Q: Which surface of its target, an acyl carrier protein from Actinomycetes, does this nanobody cover?

The target sequence is MPPSEAVEPAPAAQANNEGDDVVDRPTARAIRSDLQSDLARVLYCDETDLSDDATFVELGLDSILGLEFLASINARYGIRENIDAVYEHPTLAQLTQYLAQRVSAQAGDR

The starting nanobody is QVQLQESGGGLVQPGGSLRLSCAASGSISRIYNMGWYRQTPGNQRELVATIASGGSTNYADSLKGRFTISRENAENTVYLQMNSLKPEDTAIYYCKYIALLYGGEISSYWGQGTQVTVSS

The predicted pose of the binder on its target:
């Protein structure tokens, strides 16, 4: 589901309220797609070659590439995860689940 | 150097239970993730369950409610409790750790596998 209204030509009120207001939030599906794209870029491979259940280490992510992957995640979602998160949640499926919770909590804290 | 030792496999009747264990030894500085995978002849290994060092668990959808992953307090041992076993659960079960060794890089380590056979 695409984010709605935040940047579109309709001049939404600039109420950046937490809680009950309409807010564009990434869904688990959107996060999964973002991670797949970022990982494919970092590993120099086709997105369709990335299995949900293979671990990043098995896909060829080393410590240097892992820091690059982490940096893209932190920048994209405005968060400050450390590298442990990538190894504790070591597949696209597991990391997506973790980040969906993480990003939803951040949106609620505004 | 890390060695993983699985145990607890064997022959069991449909509807029965088994508990697999996997103990890790070696110069391990930190464990990030432990898990169980299984493989039948001619197929790729498939995920069964994982547990993160922080306690989060993940299960293959088809196994929900029948299998439980857990870890020992010493954190170098992972368990798989398998209940309500079916013939399609017949496979070699492998444990896998993602860990950092002293003086080393983070890597994946696999056990040798333990056979589980569910047969009437």
């Amino acid at each position: 589901m695409p984010p709605s209204e935040a940047v579109e030509p309709a001049p939404a009120a600039q109420a950046n309220n937490e809680g009950d207001d309409v807010v564009d939030r990434p869904t688990a599906r959107a996060i999964r797609s973002d991670l797949q794209s970022d990982l494919a870029r970092v590993l120099y491979c086709d997105e369709t070659d990335l299995s949900d259940d293979a671990t990043f280490v098995e896909l060829g992510l080393d410590s240097i590439l892992g820091l690059e992957f982490l940096a893209s995640i932190n920048a994209r979602y405005g968060i400050r995860e450390n590298i442990d998160a990538v190894y504790e949640h070591p597949t696209l499926a597991q990391l997506t689940q973790y980040l969906a919770q993480r990003v939803s909590a951040q949106a609620g804290d505004r | 150097q890390v060695q993983l030792q699985e145990s607890g496999g064997g022959l069991v009747q449909p509807g029965g239970s088994l508990r697999l264990s996997c103990a890790a030894s070696g110069s391990i500085s930190r464990i990030y993730n432990m898990g169980w995978y299984r493989q039948t002849p001619g197929n790729q290994r498939e995920l069964v369950a994982t547990i993160a060092s922080g306690g989060s668990t993940n299960y293959a959808d088809s196994l929900k409610g029948r299998f439980t992953i857990s870890r020992e307090n010493a954190e170098n041992t992972v368990y798989l409790q398998m209940n309500s076993l079916k013939p399609e659960d017949t496979a070699i079960y492998y444990c896998k750790y993602i860990a950092l060794l002293y003086g080393g890089e983070i890597s994946s380590y696999w056990g040798q596998g333990t056979q589980v056979t569910v047969s009437s």

A: It covers a patch of helices and loops, where the target's acidic Glu58, Asp84 and Glu88 lie among Thr55, Tyr87, Pro90 and Gln94. Numbering is sequential along each chain and follows no antibody scheme. All structures and binding effects here are computed, not measured.

Q: Taking the starting nanobody as the working design, what does Gly103→Ser in CDR3 do?

A: Predicted affinity is essentially unchanged. Neither glycine nor serine keeps a steady contact with the target, so the added hydroxyl has no evident partner there. Gly103 stays.

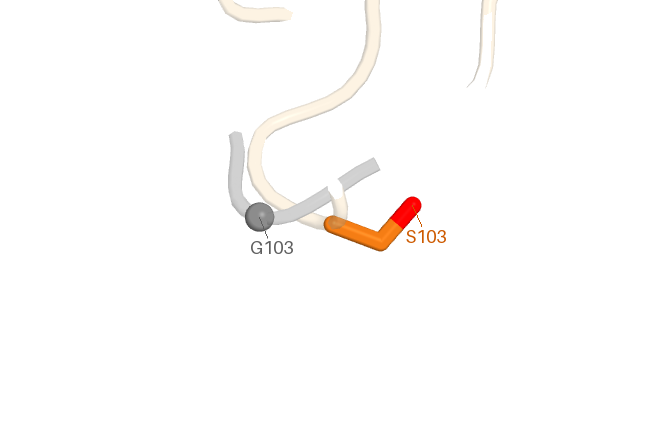
Gly103→Ser, with no target residue near enough to draw; close-ups show old side chains in gray, new ones in orange and target residues in blue. Dashes in these pictures mark polar contacts in a single prediction; some don't hold up in repeat predictions, and the text doesn't count them.

Q: What about Ile98→Phe, also in CDR3?

A: Predicted affinity decreases sharply. Ile98 rests against the target's Thr55 and Pro90, whereas the phenylalanine design has no reliable binding pose. Both side chains are hydrophobic, so the ring's bulk or flat shape is the likely problem.

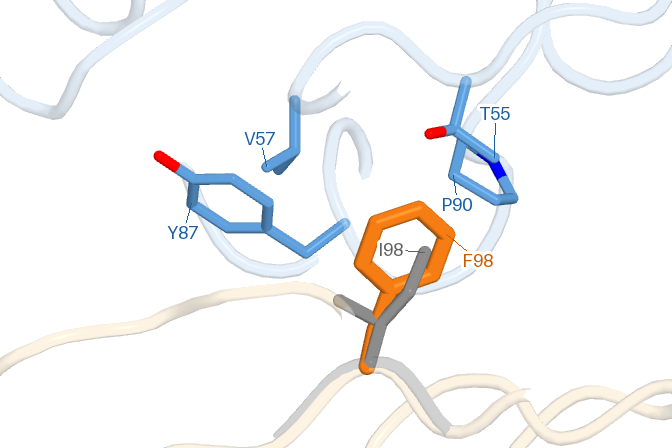
Ile98→Phe, laid onto the earlier design's pose, with target Thr55, Val57, Tyr87 and Pro90.

Q: How does Tyr32→Arg in CDR1 fare?

A: It underperforms badly in silico. Tyr32 lies against the target's Asp84, Tyr87 and Glu88. Arginine might seem a natural partner for those acids, but no convincing complex emerges, suggesting that charge cannot replace the ring's packing.

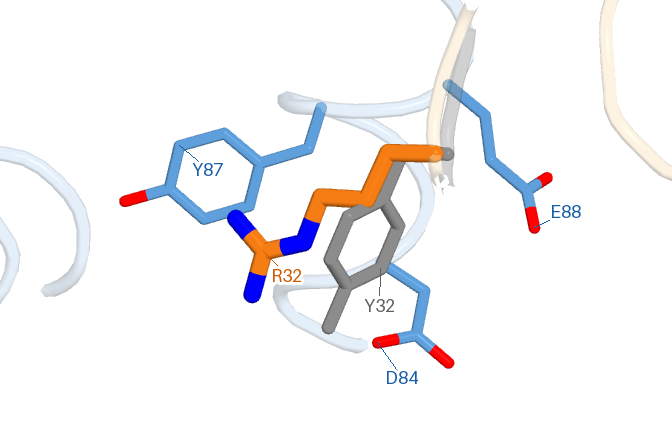
Tyr32→Arg, laid onto the earlier design's pose, with target Asp84, Tyr87 and Glu88.

Q: And Ser107→Ala in CDR3?

A: The design performs about the same in silico. Either residue only grazes the target's Val57. Elsewhere, the binder's Tyr32 gains a hydrogen bond to Asp84 while its Thr50 loses one to Gln94, which may balance out. Ser107 stays.

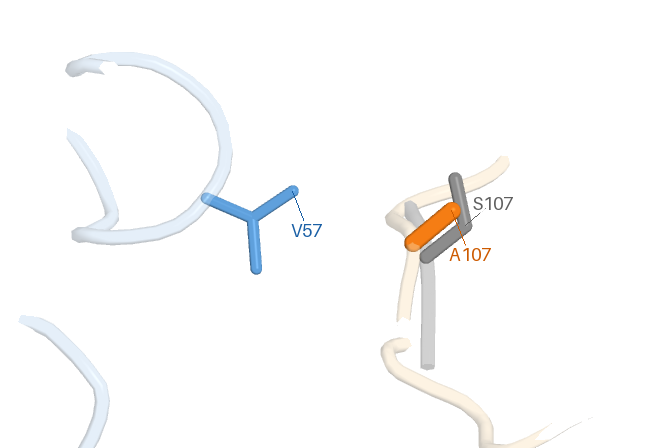
Ser107→Ala beside target Val57.

Q: What happens with Tyr32→His?

A: There is a large decrease in predicted affinity. Tyrosine's fit against the target's Asp84, Tyr87 and Glu88 gives way to an uncertain pose. Histidine is aromatic too, but its smaller, more polar ring may not cover the same surface.

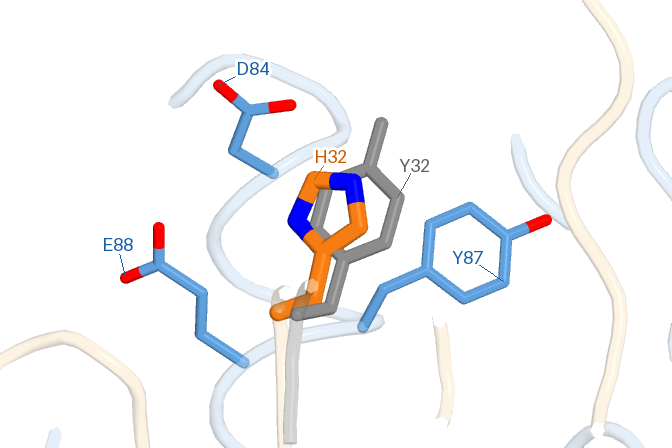
Tyr32→His with target Asp84, Tyr87 and Glu88.

Q: What comes of Ala52→Val in CDR2?

A: It heavily underperforms the working design in silico. Ala52 sits against the target's Glu88, and with valine the binder cannot be placed reliably. The space probably accepts a methyl group but not a branched side chain.

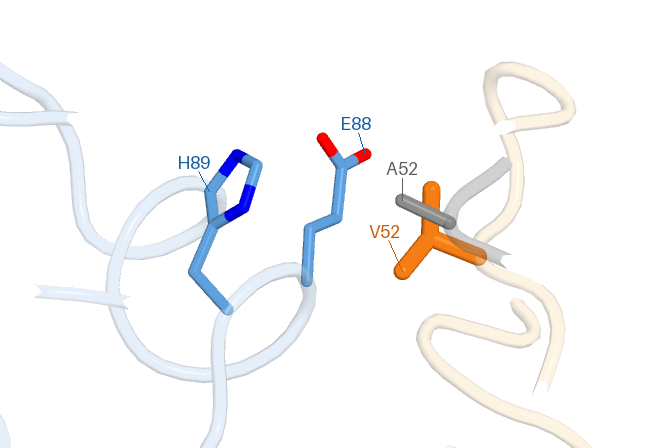
Ala52→Val with target Glu88 and His89.

Q: And Thr50→Tyr, in the same loop?

A: Predicted affinity decreases steeply. Thr50 hydrogen-bonds to the target's Gln94, while the tyrosine design finds no dependable pose. Tyrosine also has a hydroxyl, but holds it much farther out, on a ring that may crowd the interface.

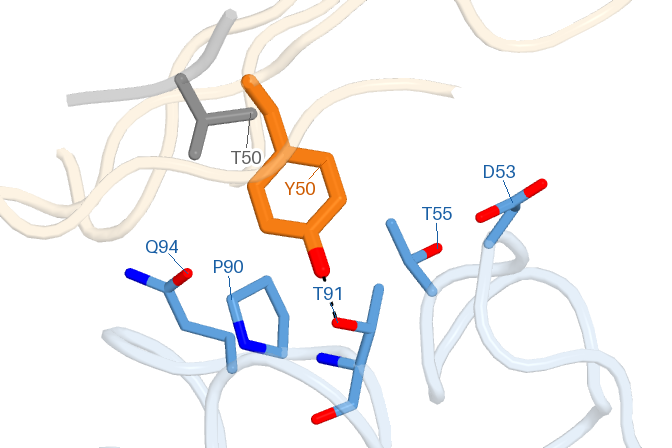
Thr50→Tyr with target Asp53, Thr55, Pro90, Thr91 and Gln94.

Q: How does Asn58→Ile in CDR2 compare?

A: It underperforms in silico. The binder's Asn58 lies against the target's Gln94, and isoleucine leaves the pose in doubt. A branched hydrocarbon is plausibly a poorer neighbor for that polar amide.

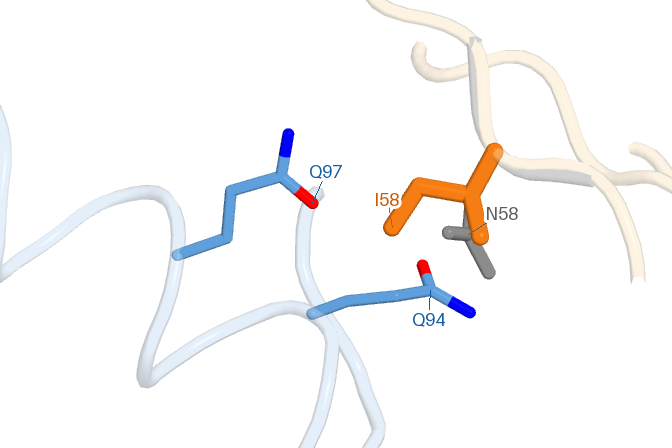
Asn58→Ile, laid onto the earlier design's pose, with target Gln94 and Gln97.

Q: What does Ile106→Val in CDR3 do?

A: Predicted affinity increases. Valine, one carbon smaller, keeps isoleucine's contact with the target's Tyr87, and the binder's Ser108 gains a hydrogen bond to Glu58. The shorter side chain may let the loop settle more comfortably. Val106 enters the working design.

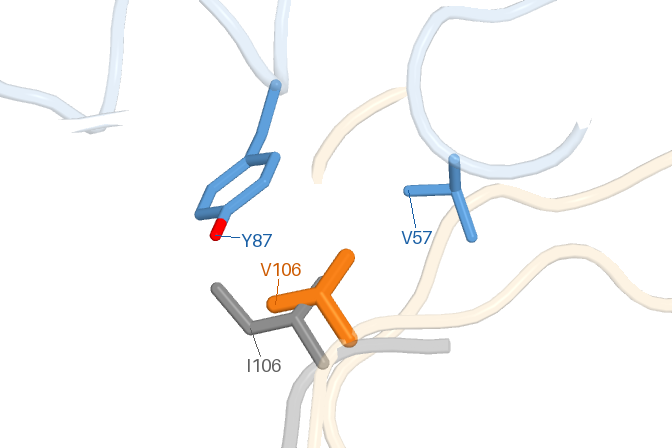
Ile106→Val with target Val57 and Tyr87.

Q: What about Tyr32→Asn + Gly54→Ala, across CDR1 and CDR2?

A: The pair underperforms by a wide margin in silico. Beforehand, Tyr32 covers the target's Asp84, Tyr87 and Glu88, and Gly54 just brushes Glu88; afterward there is no trustworthy pose. Losing the ring could explain this, but the alanine's share is unknown.

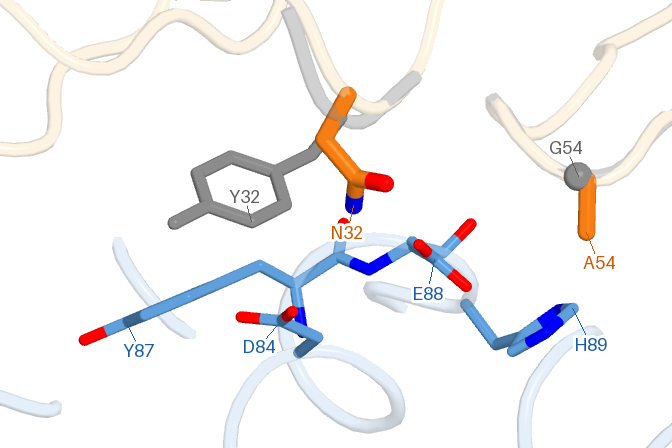
Tyr32→Asn + Gly54→Ala, laid onto the earlier design's pose, with target Asp84, Tyr87, Glu88 and His89.

Q: And Arg30→Leu in CDR1?

A: Predicted affinity decreases. Arg30 forms salt bridges with the target's Asp84 and Glu88, whereas uncharged leucine hardly reaches Asp84. The binder's Ser108 also loses its hydrogen bond to Glu58. Tyr32 gains one to Asp84, apparently too little to replace the charge pairing.

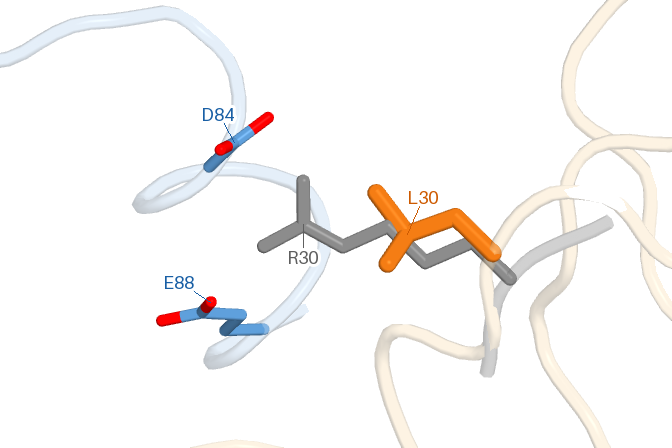
Arg30→Leu with target Asp84 and Glu88.

Q: How does Ile98→Asp fare?

A: It severely underperforms in silico. Isoleucine's packing against the target's Thr55 and Pro90 is replaced by no clear binding mode. Burying a carboxylate there is probably costly. Taken with the phenylalanine result, this suggests that both shape and nonpolar character matter.

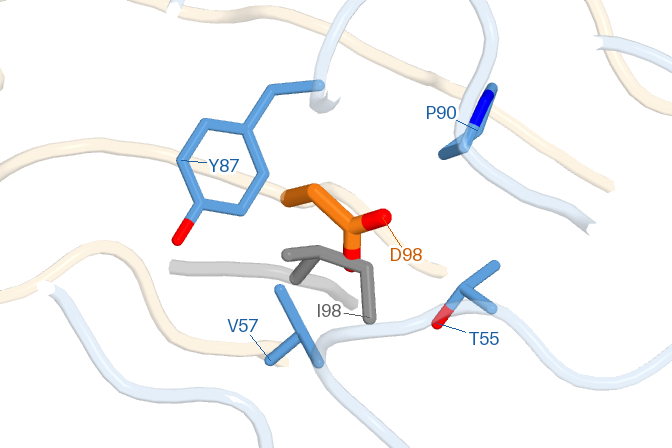
Ile98→Asp with target Thr55, Val57, Tyr87 and Pro90.

Q: What follows from Ser56→Gln + Ser108→Ala, in CDR2 and CDR3?

A: Predicted affinity increases greatly. Ser56 scarcely meets the target's His89, but the longer glutamine lies against both His89 and Gln97. Ala108 trades serine's hydrogen bond to Glu58 for packing against it. Elsewhere, the binder's framework Leu47 now meets Asp53, and its Lys96 touches and hydrogen-bonds to Thr55.

The broader interface plausibly explains the gain, though neither swap can be credited alone. Both join Val106 in the working design.

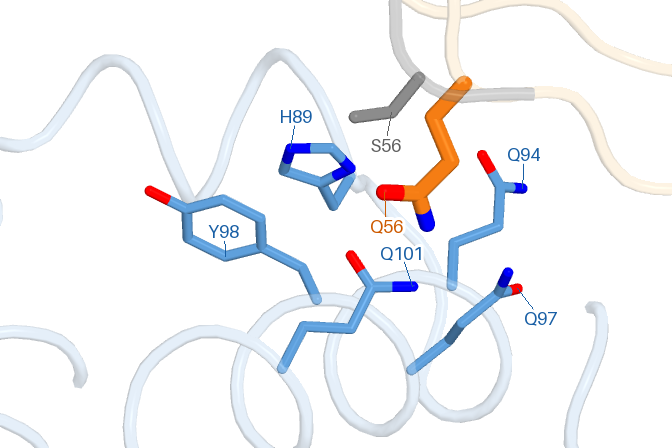
The Ser56→Gln swap with target His89, Gln94, Gln97, Tyr98 and Gln101.

Q: What does Asn33→Trp in CDR1 do?

A: The design underperforms in silico. Asn33 touches the target's Pro90 and hydrogen-bonds to Gln94 and the backbone of Glu88. Tryptophan keeps the Pro90 and Gln94 contacts and reaches Thr55, but drops the backbone bond. Its bulk seems to disturb other binder residues, since Gln56 loses His89 and Gln97, and Ile98 loses Pro90.

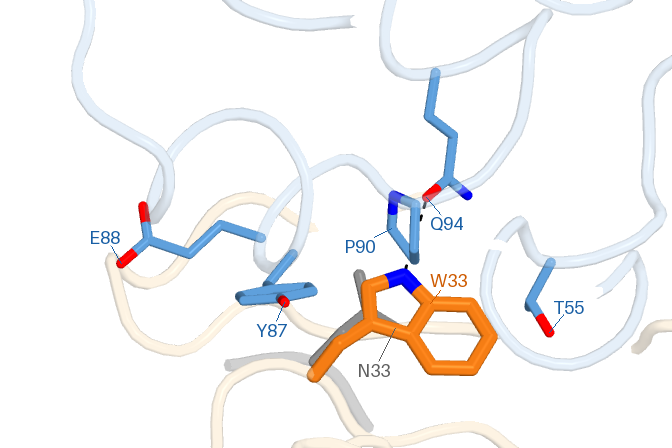
Asn33→Trp with target Thr55, Tyr87, Glu88, Pro90 and Gln94.

Q: And Tyr32→Lys?

A: A steep decrease in predicted affinity follows. In the working design, Tyr32 hydrogen-bonds to the target's Asp84 as well as lying against Asp84, Tyr87 and Glu88. Lysine yields no credible pose. As with arginine, a flexible positive chain seems a poor substitute for the ring.

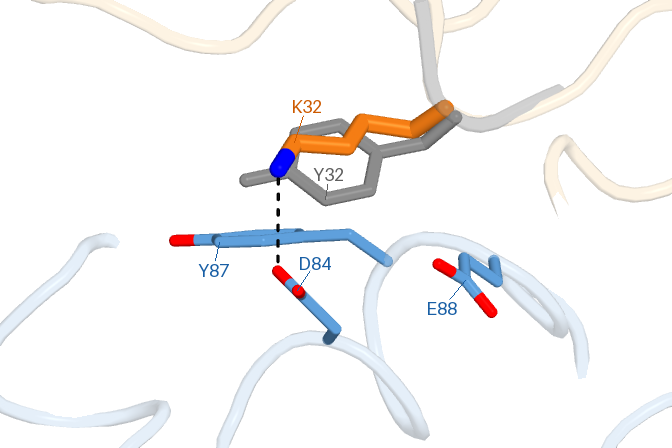
Tyr32→Lys with target Asp84, Tyr87 and Glu88.

Q: How about Tyr32→Val + Thr50→Asn?

A: Together they underperform drastically in silico. The swaps remove tyrosine's ring and hydroxyl from beside the target's Asp84, Tyr87 and Glu88, and replace the threonine that touches and hydrogen-bonds to Gln94. The resulting pose is unreliable, and either swap or both could be responsible.

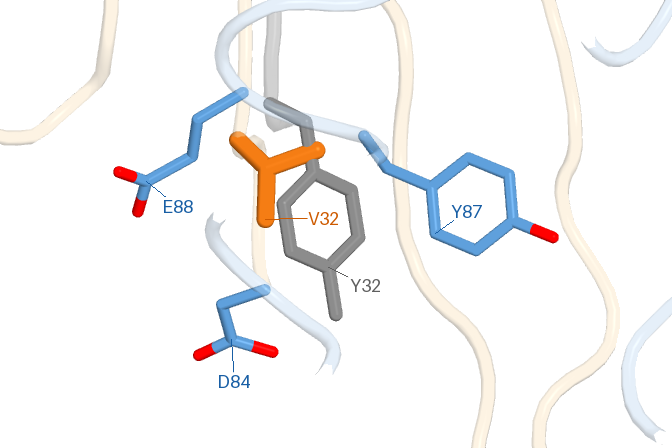
Tyr32→Val + Thr50→Asn, showing the valine swap with target Asp84, Tyr87 and Glu88.

Q: What happens with Gln56→Lys + Ile98→Phe?

A: Predicted affinity decreases markedly. The working design sets Gln56 against the target's His89 and Gln97, and Ile98 against Thr55 and Pro90; this design has no well-defined placement. Phe98 alone caused a large predicted loss earlier and may suffice here, so little can be inferred about lysine.

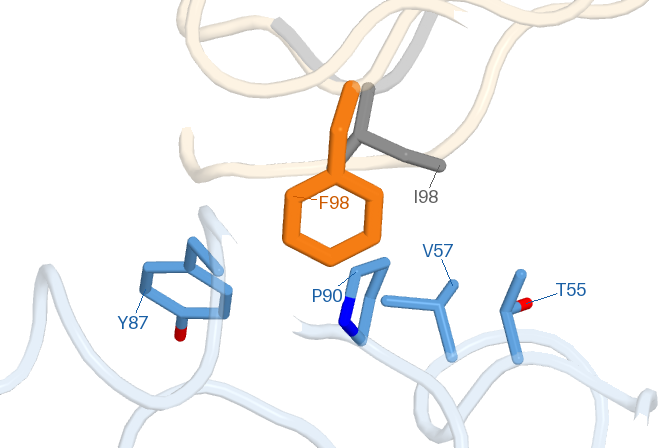
The Ile98→Phe swap with target Thr55, Val57, Tyr87 and Pro90.

Q: And Gln56→Thr + Asn58→Asp, both in CDR2?

A: Predicted affinity holds about level. Thr56 keeps the target's His89 but no longer reaches Gln97, while Asp58 hydrogen-bonds to Gln94 where asparagine simply rested against it. The binder also loses Asn33's bond to Gln94 and Leu47's contact with Asp53. Gains and losses may cancel, and neither swap is kept.

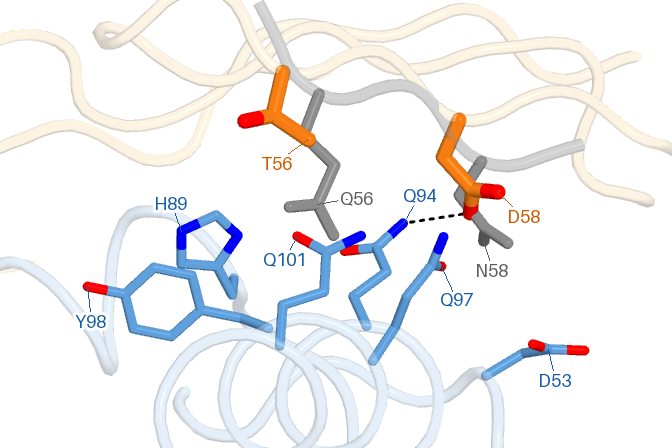
Gln56→Thr + Asn58→Asp with target Asp53, His89, Gln94, Gln97, Tyr98 and Gln101.

Q: What does Thr57→Ser in CDR2 change?

A: In silico, it roughly matches the working design. Both residues only skim the target's Gln97, so the missing methyl probably matters little. The binder's Ser53 gains a backbone hydrogen bond with Glu88, while Gln56 loses touch with Gln97. Thr57 stays.

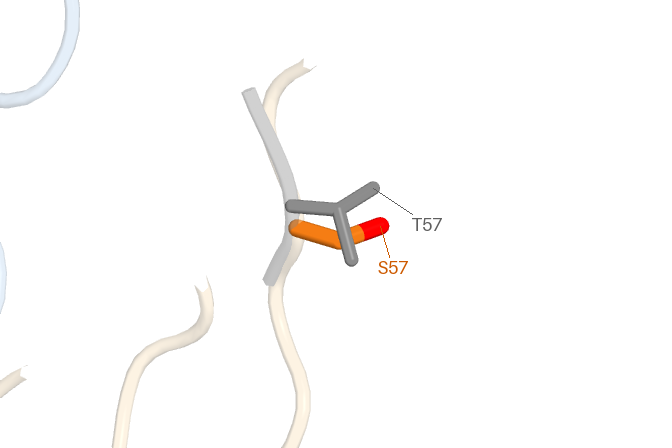
Thr57→Ser, with no target residue near enough to draw.

Q: Which design comes out best overall?

A: The one carrying Ser56→Gln + Ile106→Val + Ser108→Ala. It far outperforms the starting nanobody in silico, and its interface is predicted with confidence.

Its sequence is QVQLQESGGGLVQPGGSLRLSCAASGSISRIYNMGWYRQTPGNQRELVATIASGGQTNYADSLKGRFTISRENAENTVYLQMNSLKPEDTAIYYCKYIALLYGGEVSAYWGQGTQVTVSS

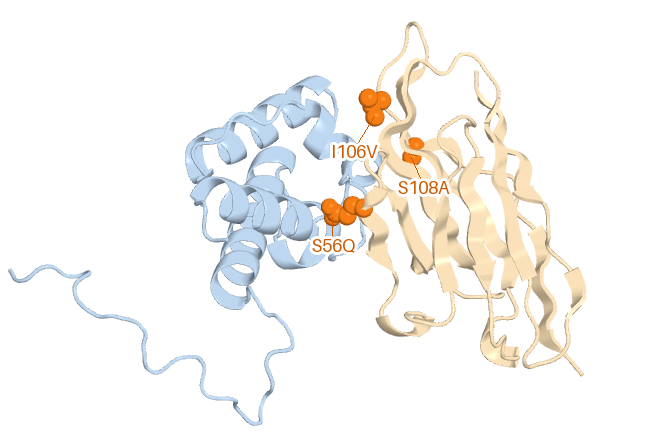
The whole final complex, with the target pale blue, the binder pale orange and side chains that differ from the start as orange spheres.

Q: So what does this target want from a binder?

A: The predictions favor positive charge in particular places: the binder's Arg30 facing Asp84 and Glu88, and its Lys96 facing Glu58 and Thr55. At binder position 32 they favor tyrosine, whose ring spans Asp84, Tyr87 and Glu88; every design replacing it fares far worse. Moderate aliphatic side chains suit the less polar spots, with Ile98 against the target's Thr55 and Pro90, and Val106 against its Tyr87.

Compact polar residues carry much of the hydrogen bonding: the binder's Asn33 and Thr50 to Gln94, and Asn33 and Ser53 to Glu88. Binder position 58 seems to prefer a polar neighbor for Gln94. Gln56, reaching the target's His89 and Gln97, and Ala108, against its Glu58, are favored as a pair. The framework contributes too, through Leu47 against the target's Asp53 and Trp110 hydrogen-bonded to its Glu58.

The predictions argue against extra bulk at binder positions 33, 50, 52 and 98, an acid at 98, and hydrophobic replacements at 30 or 58. The small swaps at 57, 103 and 107, which have little or no target contact, leave predicted affinity about where it is.